Nanobody changes at an acidic site on a Methanospirillum DNA-binding protein

An aspartate on a helix, with another aspartate and a patch of leucine and methionine close by, marks this site on a DNA-binding protein from Methanospirillum. The binder was a nanobody. No binding measurements enter this account; every structure and effect is a prediction.

Target sequence: MSAEEESAALIRLGHDDLIAAKILFEKDGPSSIICFHAQQTVEKGLKAVLIRKGTPIRKIHDLVELTELIQDLSLTLPVDGDMVALLNLYAVKARYDDTITDTLSPEEAIEIAKKVIEWSELVTFNH

Starting nanobody: DVQLQASGGGSVQAGGSLRLSCVASQNLSSNYVLGWYRQVPGSQRERVALILGDYTYYAGSVEGRFTISRDNAKNSIYLQMNNLKPEDSAVYYCRALNPNDYWGQGTQVTVSS

Numbering runs sequentially along each chain, without an antibody scheme. That central aspartate, the target's Asp82, initially met the binder's Tyr37, Arg47, Arg95 and Leu97. Binder CDR2 lay against the target's Asp62, Val64, Glu68 and Leu89, while CDR1 and CDR3 reached its loop from Ile100 to Thr103. Each mutant was made from, and compared with, the best design so far, called the template.

N31Q/L50Y was expected to lower affinity for the target. The binder's Asn31 in CDR1 had rested on target Ile100, and its Leu50 in CDR2 on target Val64. Both replacements were larger and may have crowded these contacts, but the mutant could not be placed reliably. The starting design remained the template.

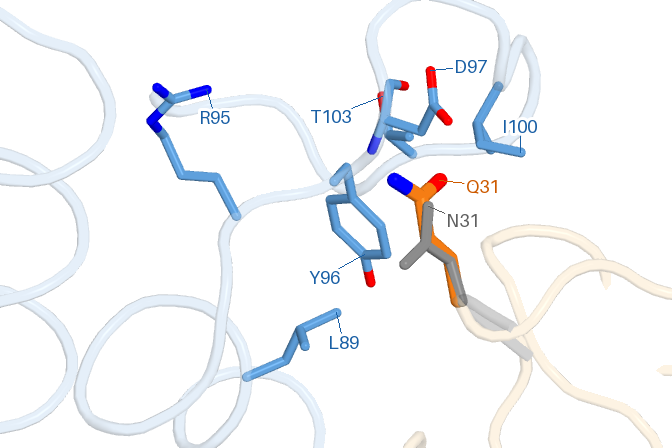
N31Q laid onto the earlier pose near target Leu89 and Ile100, with the old side chain gray, the new one orange and target residues blue. Here and below, any dashes link polar atoms that lie close in one sampled model; some don't hold up in repeat predictions, and the text doesn't count them.

Y55K/R95Q probably lowered predicted affinity and was dropped. In binder CDR2, Tyr55 had hydrogen-bonded to target Asp62 and covered Val64; in CDR3, Arg95 had formed salt bridges with target Asp80 and Asp82. No dependable pose emerged. Neutral glutamine cannot balance those acids, a plausible cause, although the changes were not separated.

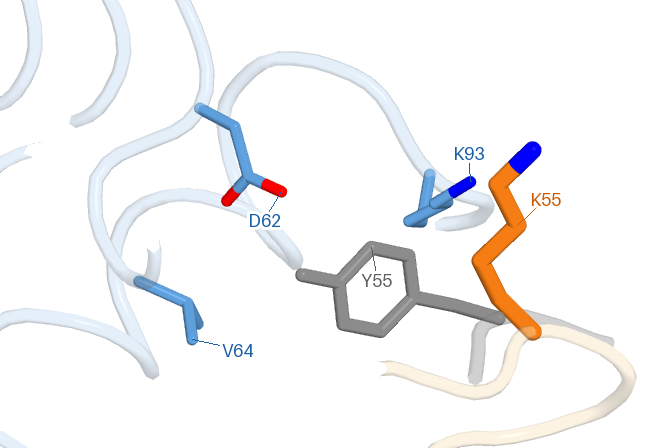
Y55K laid onto the earlier pose, with target Asp62, Val64 and Lys93.

For L97V/N98A, predicted binding was weaker than the template's. In binder CDR3, Leu97 had lain against target Asp82, Met83 and Leu86, and Asn98 had hydrogen-bonded to the backbone of target Asp102. Valine has less reach and alanine has no polar side chain, so either could have mattered. The pose was uncertain, and neither change was kept.

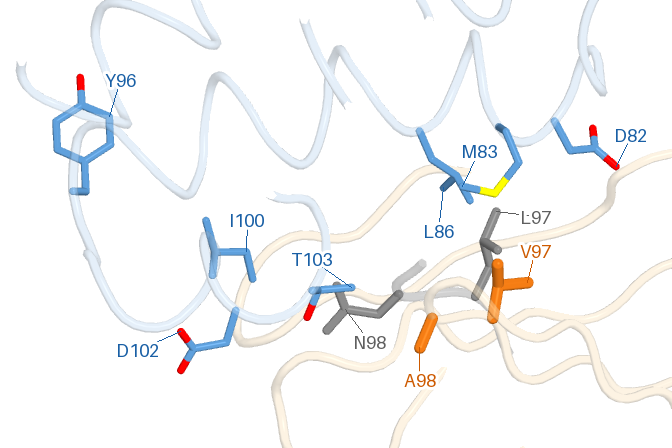
L97V/N98A with target Asp82, Met83, Leu86 and Asp102.

P99G yielded a binder predicted to grip the target less firmly, and the template stood. The binder's Pro99 in CDR3 had nestled against target Met83, Asp102 and Thr103. Glycine removes that ring and frees the backbone, which may explain why this mutant found no settled position.

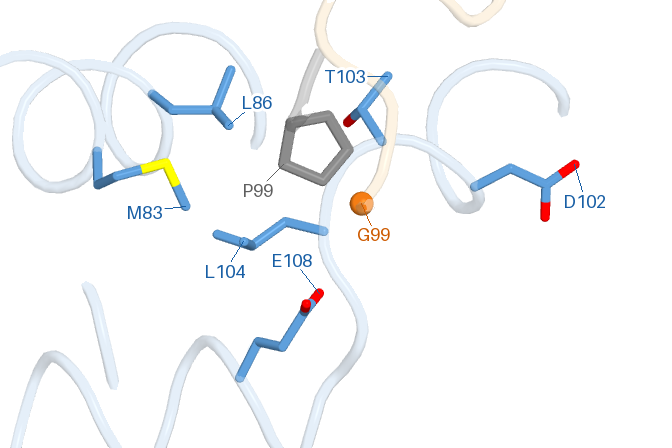
P99G with target Met83, Asp102 and Thr103.

The P99S mutant also engaged the target less strongly in the model and was set aside. Serine put a small polar group where the proline had met target Met83, and the placement was again unreliable. In the starting design, the ring's packing or stiffness seemed to be useful.

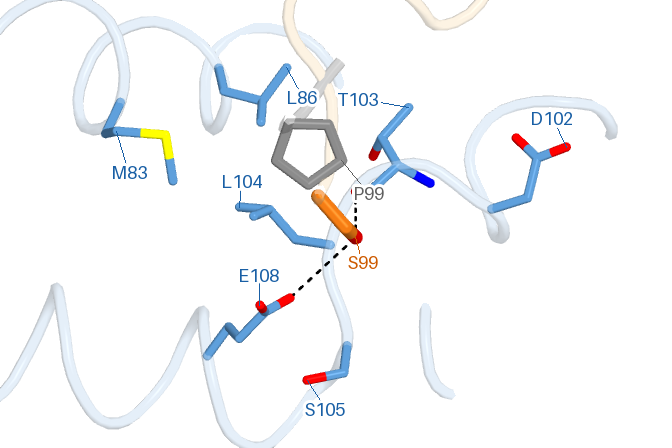
P99S with target Met83, Asp102, Thr103 and Ser105.

Bearing A59L/N98L, the binder was predicted to bind less strongly, so it was not retained. Its Ala59 in CDR2 had only grazed target Glu68. Leucine at binder position 98 could not reproduce the asparagine's hydrogen bond to the target's Asp102 backbone. Both changes put hydrophobic groups near acids, but without a trustworthy pose the cause stayed open.

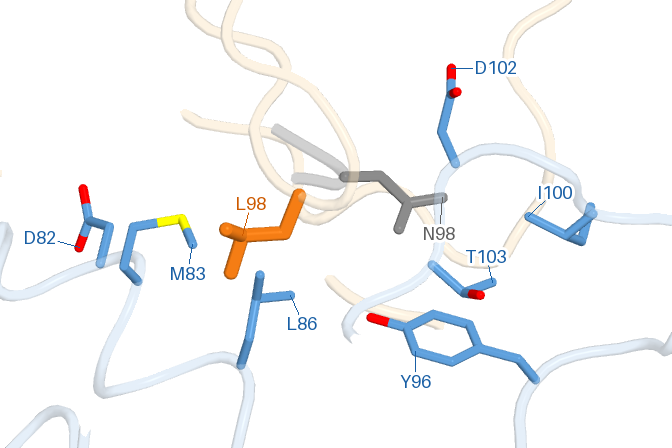
N98L laid onto the earlier pose, with target Ile100, Asp102 and Thr103.

S29L/P99S was expected to reduce affinity and was discarded. The binder's Ser29 in CDR1 had made only glancing contact with target Ile100, and the mutant's position could not be established. P99S had already been unfavorable alone, and a larger hydrophobic residue at position 29 did not rescue it.

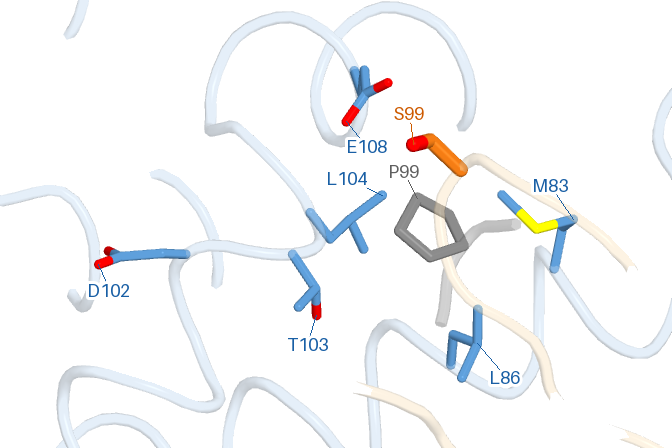
P99S with target Met83, Leu86, Asp102 and Thr103.

S30D/V33L probably boosted predicted affinity by a large margin, and it became the template. Both positions lie in binder CDR1. Val33 had touched target Leu86, and the longer Leu33 reached Asp82 as well, whereas position 30 made no lasting contact as serine or aspartate. Fuller packing against the helix was the likelier explanation, though V33L was not tried alone. The gain came despite the loss of binder Tyr57's hydrogen bond to target Glu68.

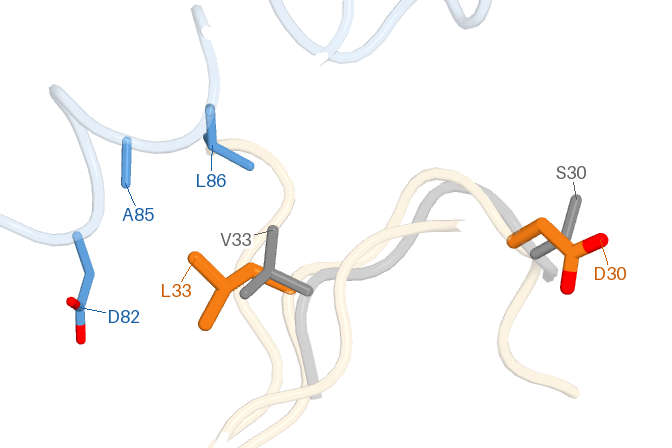
S30D/V33L with target Asp82, Ala85 and Leu86.

For Y55K/P99G, predicted binding improved on the template, and both changes were carried forward. Binder Lys55 replaced the tyrosine's hydrogen bond and packing with a salt bridge to target Asp62. Binder Pro99 had by now been resting on target Met83 and Leu104; Gly99 instead made a backbone-to-backbone hydrogen bond with Thr103. The binder's Tyr57 also picked up packing and a hydrogen bond on Asp62, while its Arg47 lost packing on Val64.

Both changes had appeared in weaker mutants, P99G on its own. Perhaps the new template held the binder well enough for a flexible CDR3 to become useful, but the credit could not be divided.

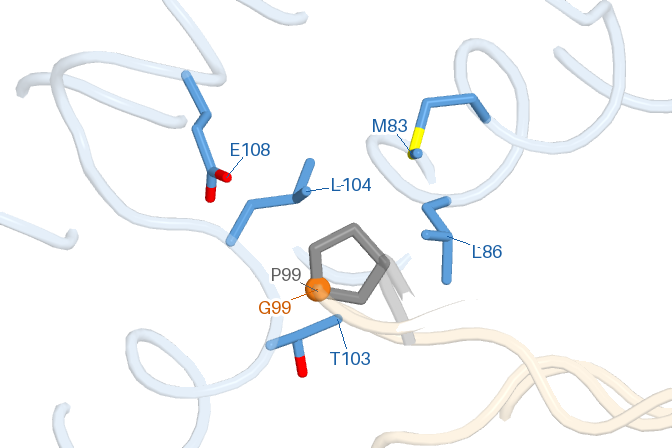
P99G with target Met83, Thr103 and Leu104.

Y57F yielded a binder expected to hold the target less firmly, and the tyrosine stayed. In binder CDR2, the phenylalanine ring still lay on target Asp62 and Val64 and also met Glu65, but the hydrogen bond to Asp62 was gone. Since only a hydroxyl had been removed, that bond probably mattered on this acidic surface.

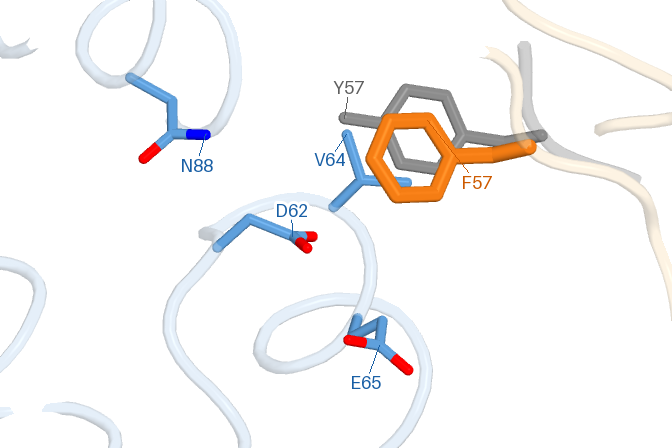
Y57F with target Asp62, Val64 and Glu65.

The R95H/N98T mutant engaged the target far less strongly than the template in the model, and was rejected. Binder Arg95 had still been bridging target Asp80 and Asp82, while binder Asn98 lay against target Thr103. No credible pose remained. Histidine is shorter than arginine and mostly uncharged, so lost salt bridges were a reasonable suspicion, though threonine may have contributed.

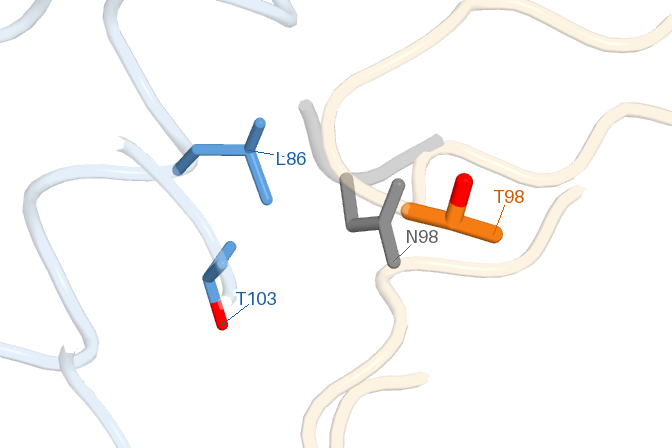
N98T laid onto the earlier pose, with target Leu86 and Thr103.

Bearing S29F/D30K, the binder was predicted to bind with about the same strength, and the template was unchanged. Neither CDR1 position had been in steady contact with the target. Phe29 remained uninvolved and Lys30 merely brushed target Leu89, which may be why both added bulk and a reversed charge were tolerated.

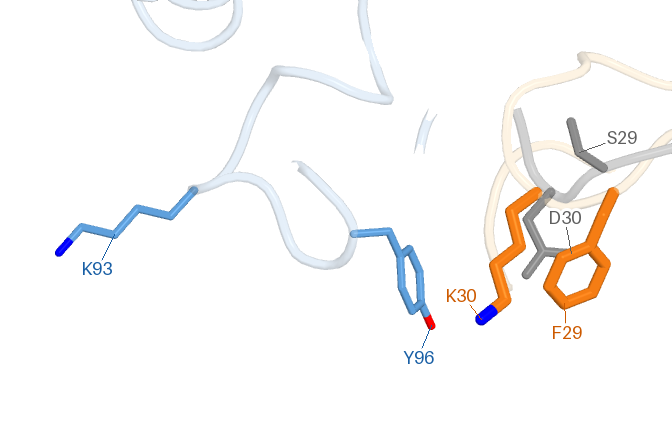
S29F/D30K with target Lys93 and Tyr96.

L52E/L97G was expected to lower affinity and was not adopted. The binder's Leu52 in CDR2 had covered target Leu86, Asn88 and Leu89, and its Leu97 had covered Asp82, Met83 and Leu86. The mutant took a different pose, with Glu52 just touching target Leu122 and Gly97 just touching Glu118. Trading one leucine for a charge and stripping away the other probably left too little to hold the original hydrophobic patch.

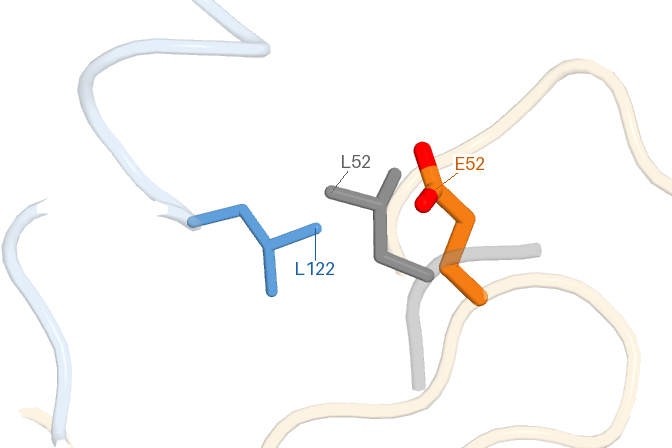
L52E near target Leu122, with the old binder laid onto the new pose.

G53A probably raised predicted affinity, and this mutant became the template. The CDR2 residue only skimmed target Leu89 before and after, so its own contacts did not explain the gain. Elsewhere, binder Asn31 gained a hydrogen bond to the backbone of target Thr101. Binder Asn98 left target Thr103 and hydrogen-bonded to Asp102 and, backbone to backbone, to Leu104. Alanine may have restricted CDR2 and subtly reseated the binder.

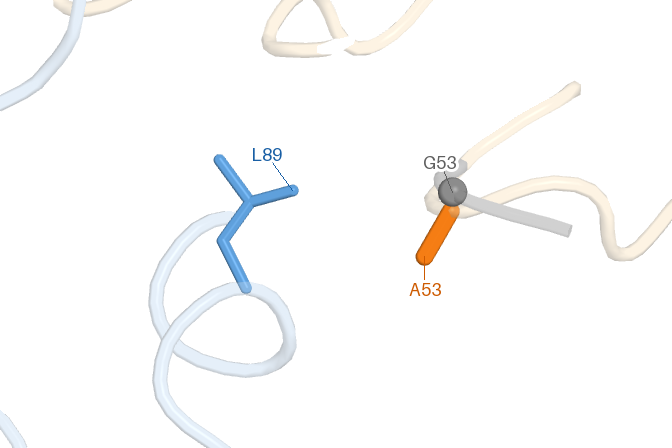
G53A with target Leu89.

For Y57R, predicted binding fell far below the template's, and the change was dropped. Arginine might have paired with target Asp62, but it replaced the binder ring that had lain on Asp62 and Val64, and no convincing pose was found. Together with Y57F, this suggested that the position needed both the aromatic ring and its hydroxyl.

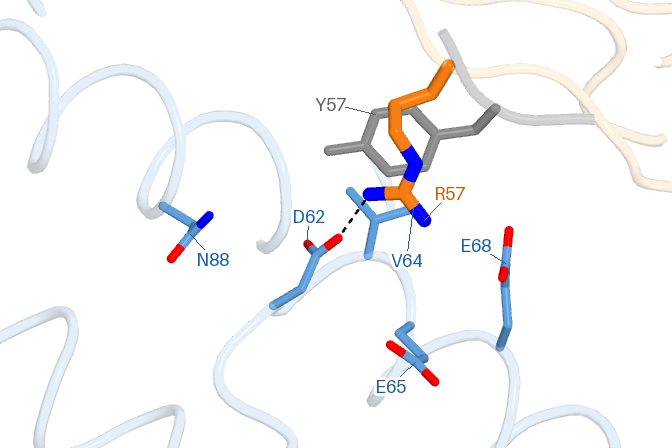
Y57R with target Asp62, Val64, Glu65 and Glu68.

D30K yielded a binder predicted to grip about as firmly as the template, which was retained. Binder Asp30 had been at the fringe of target Leu89. Lys30 formed a salt bridge with target Asp97 but also came close to the like-charged Lys93, and the effects may have cancelled. The aspartate itself appeared dispensable, which pointed further toward V33L as the source of the earlier large gain.

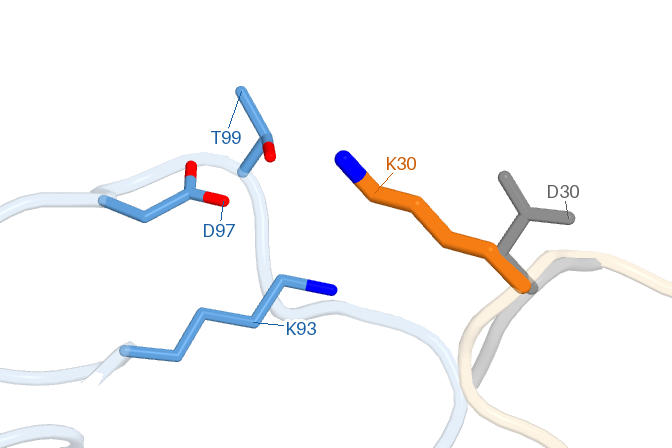
D30K with target Lys93, Asp97 and Thr99.

The S29T/D101S mutant engaged the target about as strongly as the template in the model, and was not carried forward. Binder Ser29 had by then acquired a hydrogen bond to target Asp102; threonine lost it, and binder Asn98 also lost a hydrogen bond to that residue. In CDR3, Ser101 removed the binder's negative charge from beside target Asp80. Relieved repulsion may have offset the lost bonds, or neither may have mattered much.

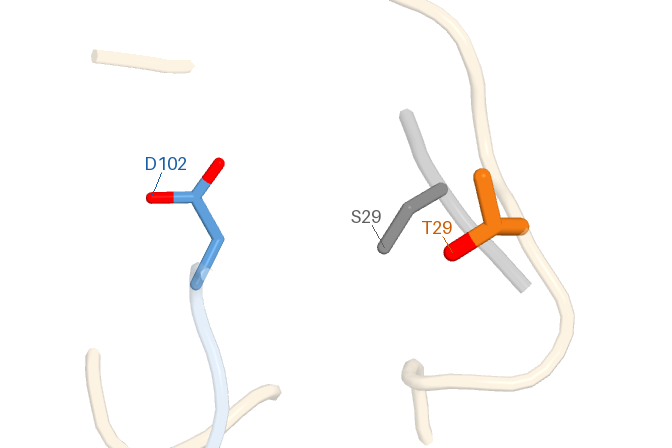
S29T with target Asp102.

Bearing L33V/L97P, the binder was predicted to bind much less strongly, and the template held. Binder position 33 went from packing on target Asp82 back to Leu86, while Pro97 kept the leucine's contact with Asp82 but lost Met83. Binder Tyr32 gained contact with target Thr103, but Asn31 lost its hydrogen bond to target Thr101, and framework Arg47 lost its bonds to target Val64 and Thr67. Shortening both central side chains, with proline also constraining CDR3, probably unsettled the wider interface.

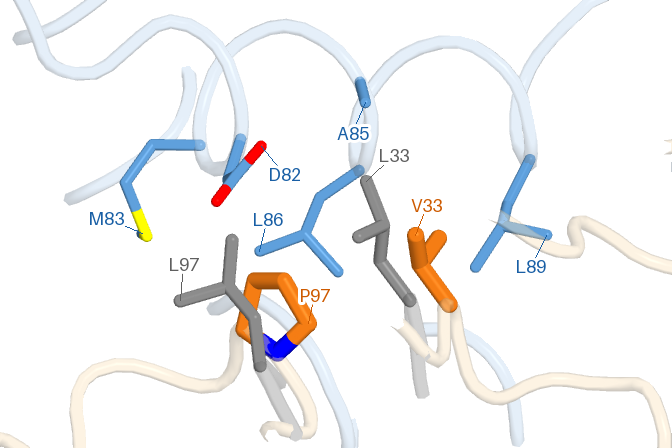
L33V/L97P with target Asp82, Met83 and Leu86.

The best design overall was the G53A template, carrying S30D/V33L/G53A/Y55K/P99G. It had a confidently modelled interface and was predicted to bind far better than the start.

Final nanobody: DVQLQASGGGSVQAGGSLRLSCVASQNLSDNYLLGWYRQVPGSQRERVALILADKTYYAGSVEGRFTISRDNAKNSIYLQMNNLKPEDSAVYYCRALNGNDYWGQGTQVTVSS

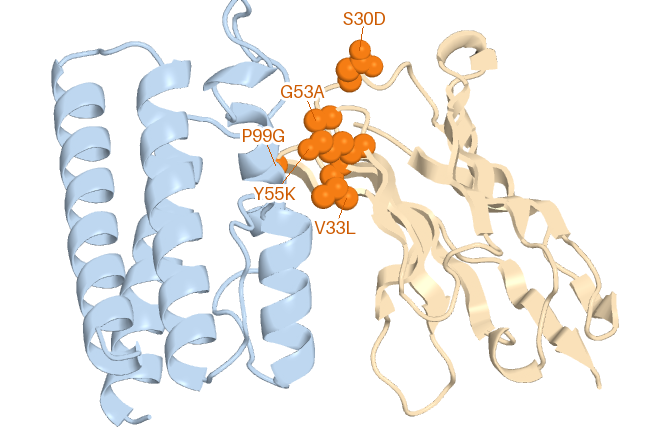
The whole final complex, with the target pale blue, the binder pale orange and the side chains that differ from the start as orange spheres.

The predictions favored a binder that surrounded the target's Asp82 with both charge and packing. Binder Arg95 paired with Asp80 and Asp82, Arg47 paired with Asp82 and hydrogen-bonded to Thr67 and the Val64 backbone, and Tyr37 added a hydrogen bond to Asp82. Arg47 and Tyr37 were never varied, and Arg95 only alongside other changes. Leucines suited binder positions 33 and 97 over target Asp82 and Met83, position 52 over Leu86 and Leu89, and position 50 against Val64, although this evidence also came from paired changes.

Single changes gave the clearest preferences: tyrosine at binder position 57, facing target Asp62 and Val64, and alanine over glycine at 53. The target loop from Thr101 to Leu104 offered hydrogen bonds, largely through its backbone, to binder Asn31 and Asn98. Lys55 and Gly99 were favored together on the improved template, but neither was among the final design's main contacts. Binder positions 29, 30 and 101 were tolerant, with no predicted gain from the alternatives to their final residues.

The predictions argued against removing the charge at binder position 95, shortening or charging the central leucines, and giving up either the ring or the hydroxyl of Tyr57. Acidic as this site is, adding positive charge alone brought no predicted benefit at position 30 or 57.